Nanobody design against the quinol monooxygenase YgiN

The target is the quinol monooxygenase YgiN from Microbacterium sp. SLBN-154.

Target sequence: MGEIHLAGELECATEEEAQVVRLLLPEHLRLTRAEVGCVSFEVVATDNPRIWSVEERFADQAVFESHQRRVASSEWGRATAGITRRYSVTGLAG

Starting nanobody, numbered sequentially along the chain: EVQLVESGGGLVQAGGSLGLSCSASGLIFSIFRMGWYRQAPGKQREFVARIYIDGIIFYADTVKGRFTISRDNAKNTVYLQMNSLKPEDTAVYYCSSRDLDGNDYWGQGTLVTVSS

Predicted structure:
């Protein structure tokens, strides 16, 4: 299987982190869903106002890594870099 | 020029533990992933573990639960903690990195020997 599946939680430690997520998430979703090879990309608020459920699917490892590079240079990536991510991933290879 | 230097290899008994480290120097603020590969004599180099700049981690099935990868972005250093070592873990372990432009860098390797 070449498809990449990532699932987990984005867990903010402070309200300031959560406000950054709320502010920047809409554009992050729009840009990611527009990427070639993005199969699905969901980041959904949970009952805990500081925790988002994350589920991502990308067509292959090259697409996933291209997404990771764009995010690393984006406003979203810079502003959320310190926020805890509790993710699992399948489909990656060496 | 980016240089990767591994350390921590050696001889250890089966069931034992060993920690490896790899330091990157040069123009390293653009490195987006770091990882470990290994090569046993007469075999192909195989993937062990990878960690991305945002903390996403991936392990080979053969080491999952026994090895832990981590990184210190301030020091541009990646670590591999190896527990419950088996003779089949014997190999030269190589540090690798990939920058934001997609360029790959490799270290010289460090030998890990696990005796039964």
């Amino acid at each position: 299987m070449g498809e990449i599946h990532l699932a987990g939680e984005l867990e903010c430690a402070t309200e300031e982190e959560a406000q950054v997520v709320r502010l920047l998430l809409p554009e992050h979703l729009r840009l990611t869903r527009a990427e070639v090879g993005c199969v699905s990309f969901e980041v959904v608020a949970t009952d805990n106002p500081r925790i988002w459920s994350v589920e991502e699917r990308f067509a292959d490892q090259a697409v996933f890594e291209s997404h990771q590079r764009r995010v690393a240079s984006s406003e979203w990536g810079r502003a959320t870099a310190g926020i805890t991510r509790r993710y699992s991933v399948t489909g990656l290879a060496g | 020029e980016v240089q990767l230097v591994e350390s921590g290899g050696g001889l250890v008994q089966a069931g034992g533990s060993l920690g490896l480290s790899c330091s990157a120097s040069g123009l390293i603020f653009s490195i987006f992933r770091m990882g470990w590969y290994r090569q046993a004599p007469g075999k192909q180099r195989e993937f062990v573990a990878r960690i991305y700049i945002d903390g996403i981690i991936f392990y080979a099935d053969t080491v999952k639960g026994r090895f832990t990868i981590s990184r210190d972005n301030a020091k541009n250093t990646v670590y591999l903690q190896m527990n419950s070592l088996k003779p089949e873990d014997t190999a030269v372990y190589y540090c690798s990195s990939r920058d934001l432009d997609g360029n790959d860098y490799w270290g010289q390797g460090t030998l890990v020997t696990v005796s039964s």

All structures here are computed, and every statement about binding comes from prediction rather than measurement.

The first mutant carries L100E in CDR3, where leucine rests against the target's R69. The change is predicted to boost binding, and this mutant becomes the working design. E100 makes a backbone hydrogen bond to R69 and a hydrogen bond to the target's S73, while the nanobody's S30 picks up A72 and its R50 picks up G94. An acidic side chain probably suits this polar, positively charged spot better than leucine.

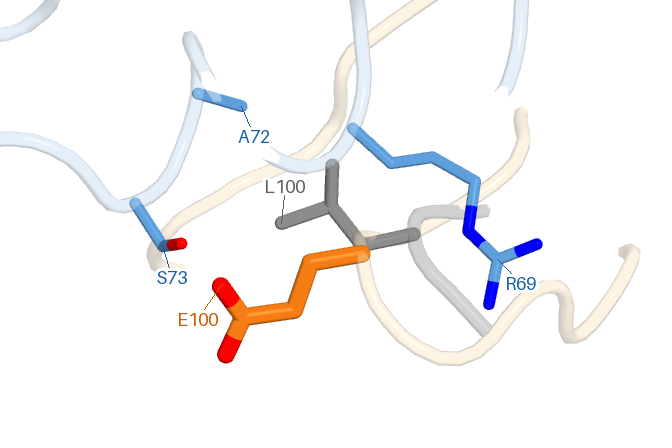
L100E beside target residues R69, A72 and S73, with the old side chain gray, the new one orange and the target blue. These views use one predicted model apiece and draw its polar contacts as dashes; some don't hold up in repeat predictions, and the text doesn't count them.

R33Y, in CDR1, replaces an arginine that forms a salt bridge with E65 on a target helix. The mutant underperforms badly in silico and is dropped. It cannot be placed reliably on the target, perhaps because a neutral, rigid ring cannot pair with E65 as a flexible cation does.

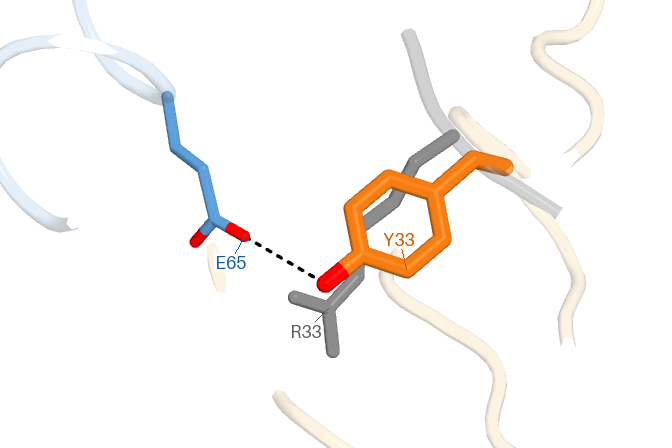
R33Y with target residue E65.

I57V shortens a CDR2 residue that only grazes the target's V89. The change is predicted to be harmless but brings no gain, so I57 stays. Valine grazes V89 in the same way, suggesting that the missing methyl group does little at the interface.

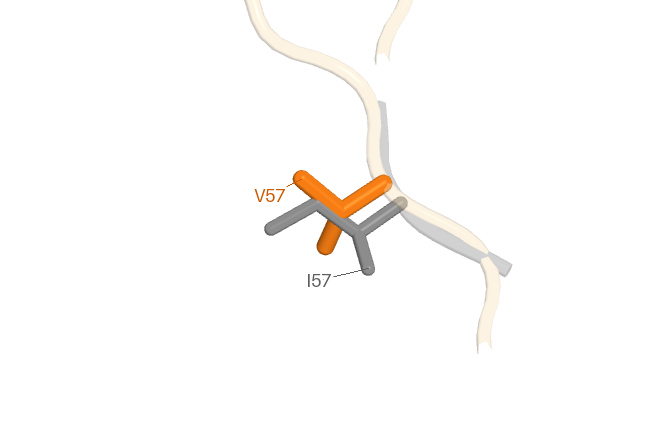
I57V, with no target residue close enough to be drawn.

F58G removes a CDR2 ring that lies against L92 and A93 in the target's terminal loop. This is expected to reduce affinity sharply, and F58 is kept. No convincing complex emerges. Glycine offers no nonpolar side chain to cover the loop and may also loosen the nanobody's backbone.

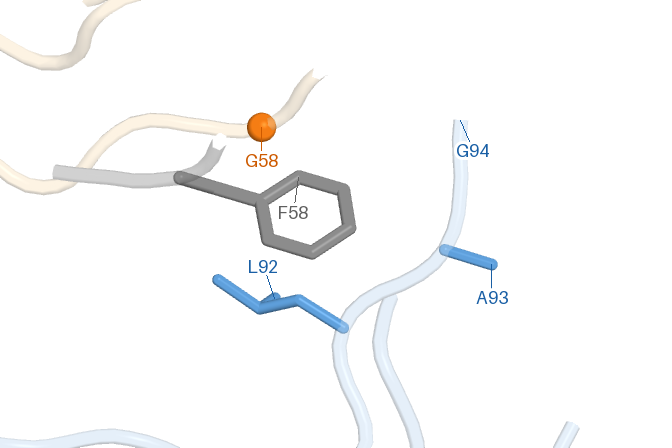
F58G with target residues L92, A93 and G94.

The next mutant combines I53L and D54S in CDR2. I53 touches the target's A72, while D54 hydrogen-bonds to Q68 and lies against R85. Predicted binding is essentially unchanged, and neither change is adopted. L53 still meets A72, and S54 keeps the bond to Q68 but loses R85, which suggests that a negative charge at 54 is dispensable.

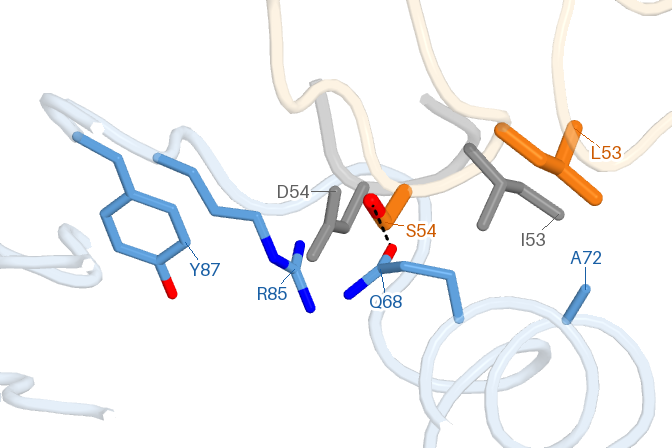
I53L and D54S with target residues Q68, A72, R85 and Y87.

I56T alters a CDR2 isoleucine nestled among the target's L6, F64, Y87 and V89, where strands meet a helix. The change is predicted to weaken binding greatly and is discarded. The model finds no dependable binding arrangement. Threonine is similarly branched but smaller, and its hydroxyl is probably a poor match for this hydrophobic patch.

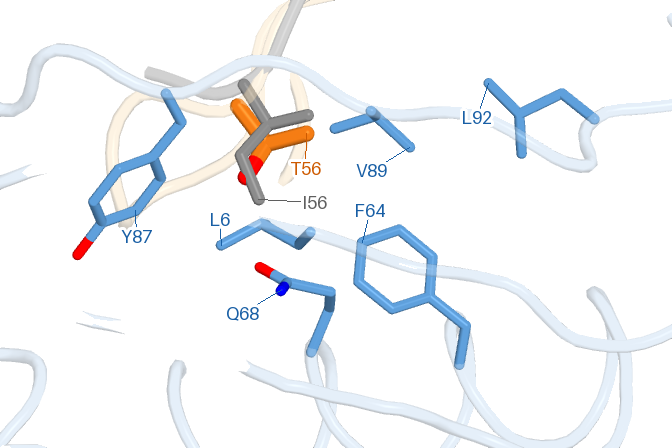
I56T with target residues L6, F64, Q68, Y87, V89 and L92.

Y52M replaces a CDR2 tyrosine that sits against the target's F64, E65 and Q68 and hydrogen-bonds to E65. In silico, the mutant underperforms by a wide margin, so tyrosine remains. Its position on the target becomes uncertain. Methionine supplies neither the flat ring nor the hydroxyl, and either loss could matter.

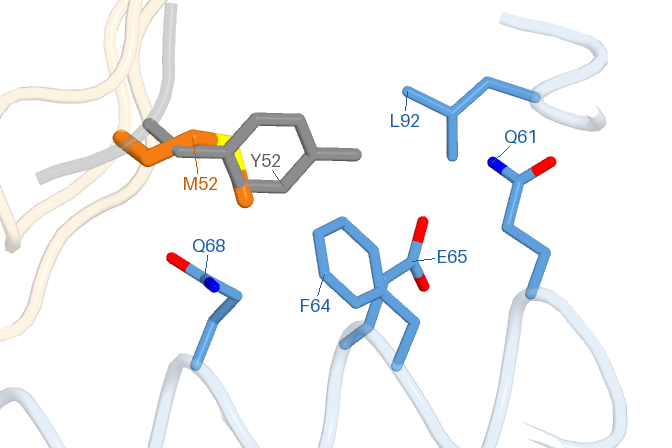
Y52M with target residues Q61, F64, E65, Q68 and L92.

S30F and D54Y come together. S30, in CDR1, touches the target's A72 and hydrogen-bonds to its backbone, while D54 engages Q68 and R85. The pair is predicted to diminish binding and is left out. F30 reaches A72, S73 and R78, and Y54 spreads over V71, A72, G77, A81 and R85, bonding to the backbone of G77. The original hydrogen bonds disappear, however, and the added surface apparently does not compensate. Neither change can be blamed alone.

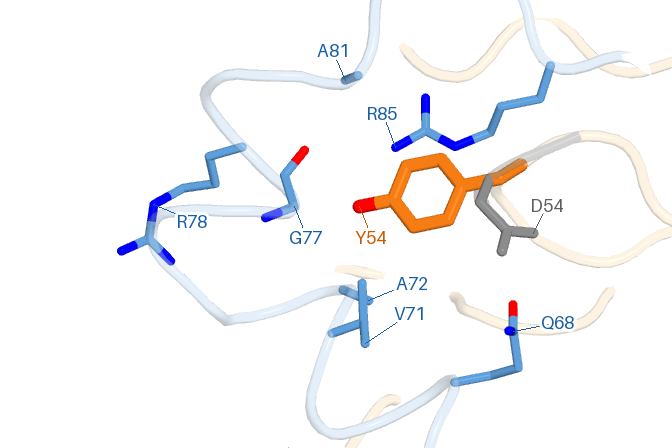
D54Y with target residues Q68, V71, A72, G77, R78, A81 and R85.

Another mutant pairs F58M with E100L, changing the ring on the target's L92 and A93 and the glutamate bonded to R69 and S73. The combination is predicted to be very harmful and is rejected. M58 still covers L92 and A93, but L100 only brushes the target, and the nanobody's R98 ends up near the like-charged R69. Undoing the earlier gain at 100 probably accounts for part of the drop, though methionine may add to it.

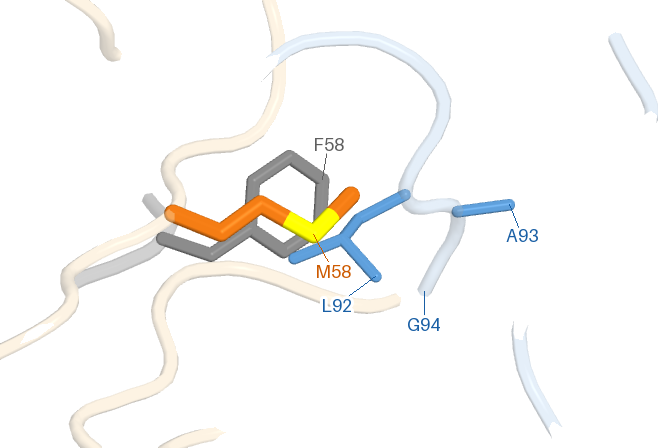
F58M with target residues L92, A93 and G94.

F58V puts a small branched side chain in place of the ring against the target's L92 and A93. It is expected to reduce affinity, so the working design stands. Valine keeps L92 but loses A93, and seems too short to cover the loop.

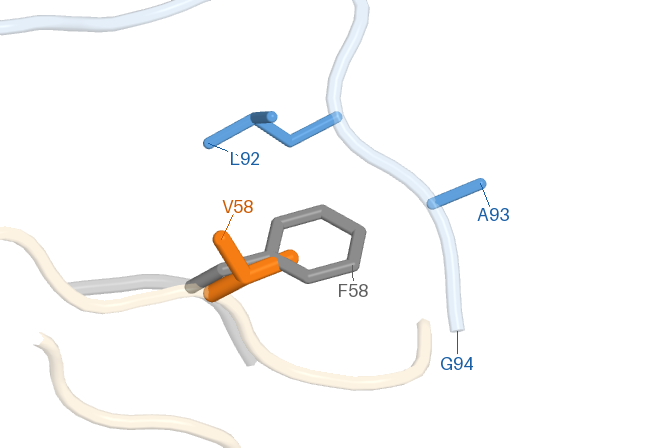
F58V with target residues L92, A93 and G94.

R50Y changes a CDR2 arginine that hydrogen-bonds to the backbone of the target's A93 and touches G94. The mutant strongly underperforms in silico and is set aside. Tyrosine retains the G94 contact without the hydrogen bond, and the nanobody's S30 and R33 also lose contacts. Arginine's long reach and hydrogen-bond donors may be what hold the end of this loop.

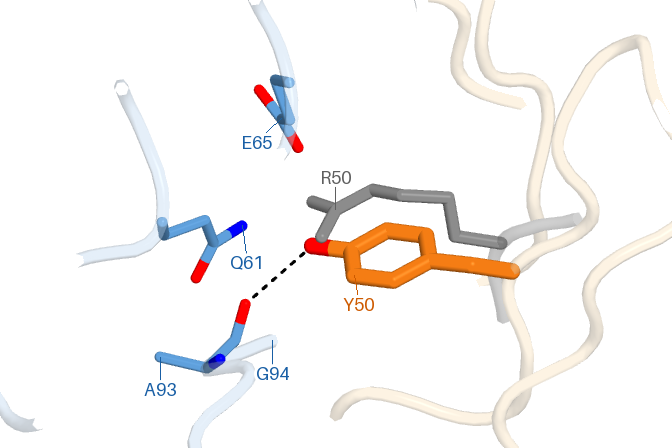
R50Y with target residues Q61, E65, A93 and G94.

I56L and I57L swap two isoleucines for their isomer, one lodged among the target's L6, F64, Y87 and V89 and the other just reaching V89. Together they are predicted to weaken binding, and both isoleucines stay. L56 meets the same residues as before, while L57 has no consistent contact. Side-chain shape may matter, but the contacts do not clearly explain the loss or assign it to either change.

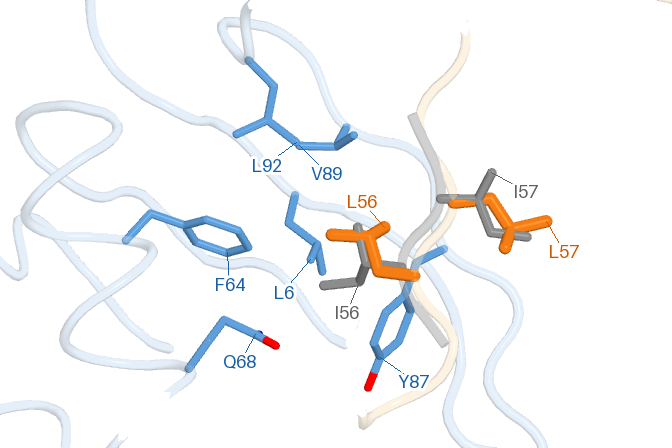
I56L and I57L with target residues L6, F64, Q68, Y87, V89 and L92.

F32G strips out a CDR1 ring lying across E65, Q68 and R69 on the target helix. The change is predicted to diminish binding severely and is not kept. Glycine merely skims A72, the nanobody's S30 and R50 lose contacts, and its R98 sits close to R69. The ring probably seats the nanobody by covering the nonpolar stems of these polar side chains.

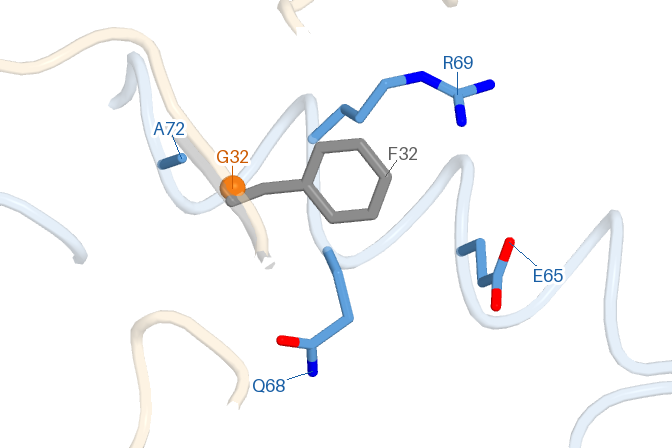
F32G with target residues E65, Q68, R69 and A72.

The following mutant carries D54T and R98E. D54 contacts the target's Q68 and R85, and R98, in CDR3, forms a salt bridge with E65. This mutant outperforms the working design in silico and replaces it. T54 keeps the hydrogen bond to Q68 and fits against Q68, V71 and A72, while E98 forms a salt bridge with R69. Threonine's methyl group may improve the fit, and the charge reversal may turn R69 from a repelling neighbor into a partner. Their separate contributions are unknown.

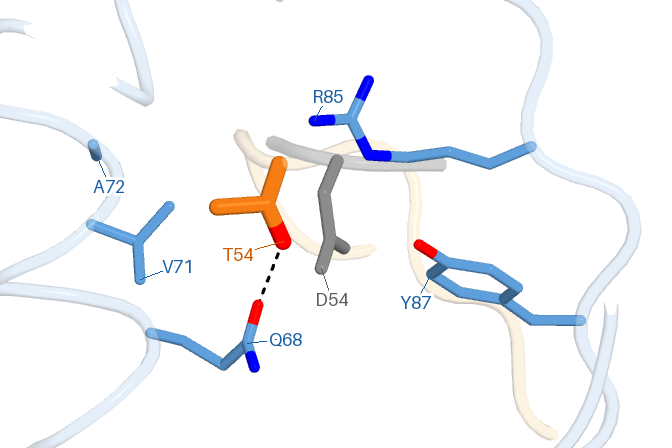
D54T with target residues Q68, V71, A72, R85 and Y87.

I53T makes a CDR2 residue polar where it now has only a faint contact with the target's A72. The change is predicted to be harmful, and I53 is retained. T53 sits more closely on A72, displacing the contact made by T54, while the nanobody's R50, Y52 and F58 each gain an interaction. These contacts offer no clear explanation, although isoleucine and leucine may both support the loop better than a smaller polar residue.

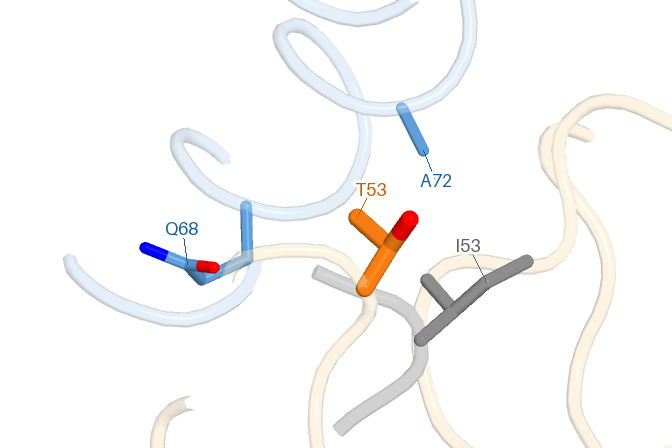
I53T with target residues Q68 and A72.

Y52F removes just the hydroxyl from the tyrosine that touches the target's F64 and E65 and hydrogen-bonds to E65. A steep reduction in affinity is expected, so the mutant is dropped. As with methionine, no trustworthy complex is found. Since the ring alone does not suffice, the bond to E65 is the likely requirement.

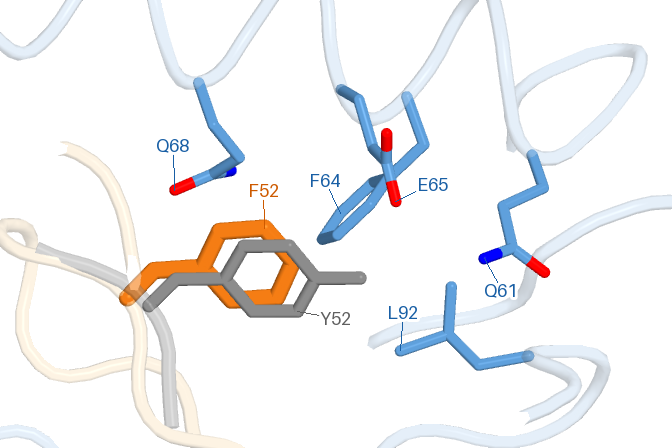
Y52F with target residues Q61, F64, E65, Q68 and L92.

R33K exchanges one cation for another at the CDR1 salt bridge with the target's E65. It is predicted to strengthen binding and enters the working design. Lysine keeps the bridge, which, alongside the tyrosine result, points to a need for positive charge here. The contacts do not show why lysine does better than arginine.

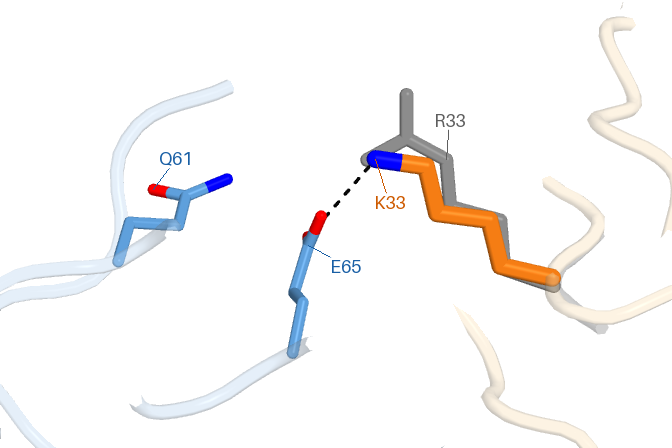
R33K with target residues Q61 and E65.

F58M is now tested alone, with the ring resting on the target's V89, L92 and A93. The mutant underperforms in silico, and phenylalanine stays. Methionine keeps L92 and A93 but misses V89, and the nanobody's E100 loses its backbone bond to R69. Taken with glycine and valine, this suggests that the site prefers a broad ring.

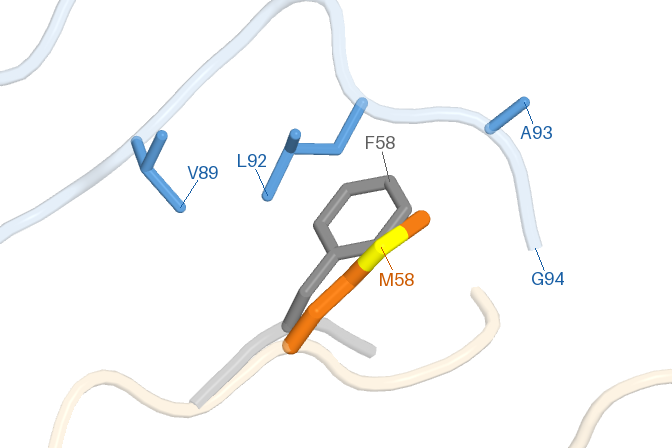
F58M with target residues V89, L92, A93 and G94.

The best design overall carries R33K, D54T, R98E and L100E. It far outperforms the starting nanobody in silico, and its interface is modelled with confidence.

Final sequence: EVQLVESGGGLVQAGGSLGLSCSASGLIFSIFKMGWYRQAPGKQREFVARIYITGIIFYADTVKGRFTISRDNAKNTVYLQMNSLKPEDTAVYYCSSEDEDGNDYWGQGTLVTVSS

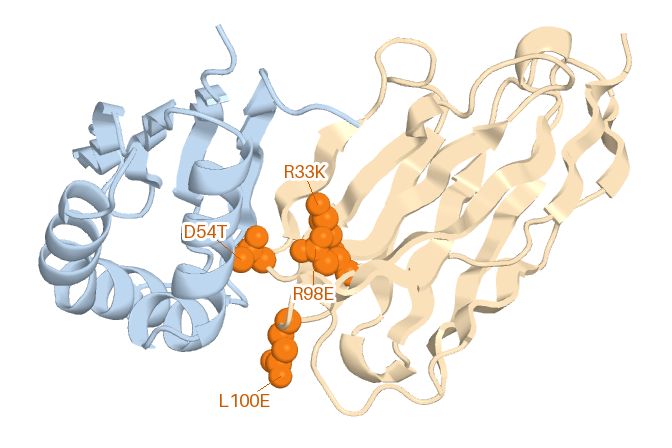
The final complex, with the target pale blue, the nanobody pale orange and the side chains that differ from the start shown as orange spheres.

Along the target helix, the predictions favor a nanobody that answers both E65 and R69. E65 calls for a cation at 33, preferably lysine, and the hydroxyl of Y52. Near R69, glutamate is favored at 100, and at 98 in combination with T54, even though E98 also lies close to the like-charged E65. F32 supplies a ring across the helix, and a small polar residue at 54 keeps the hydrogen bond to Q68.

Beside the helix, the predictions favor nonpolar side chains of particular shapes: I56 against the target's L6 and Y87, and F58 over V89, L92 and A93. R50 holds the backbone of A93, with the nanobody's framework residues Y37 and F47 meeting G94. The changes to avoid are loss of the ring at 32 or 58, loss of the hydroxyl at 52, tyrosine at 33 or 50, threonine at 53 or 56, and bulky rings at 30 and 54 together. Extra contacts do not by themselves improve predicted binding.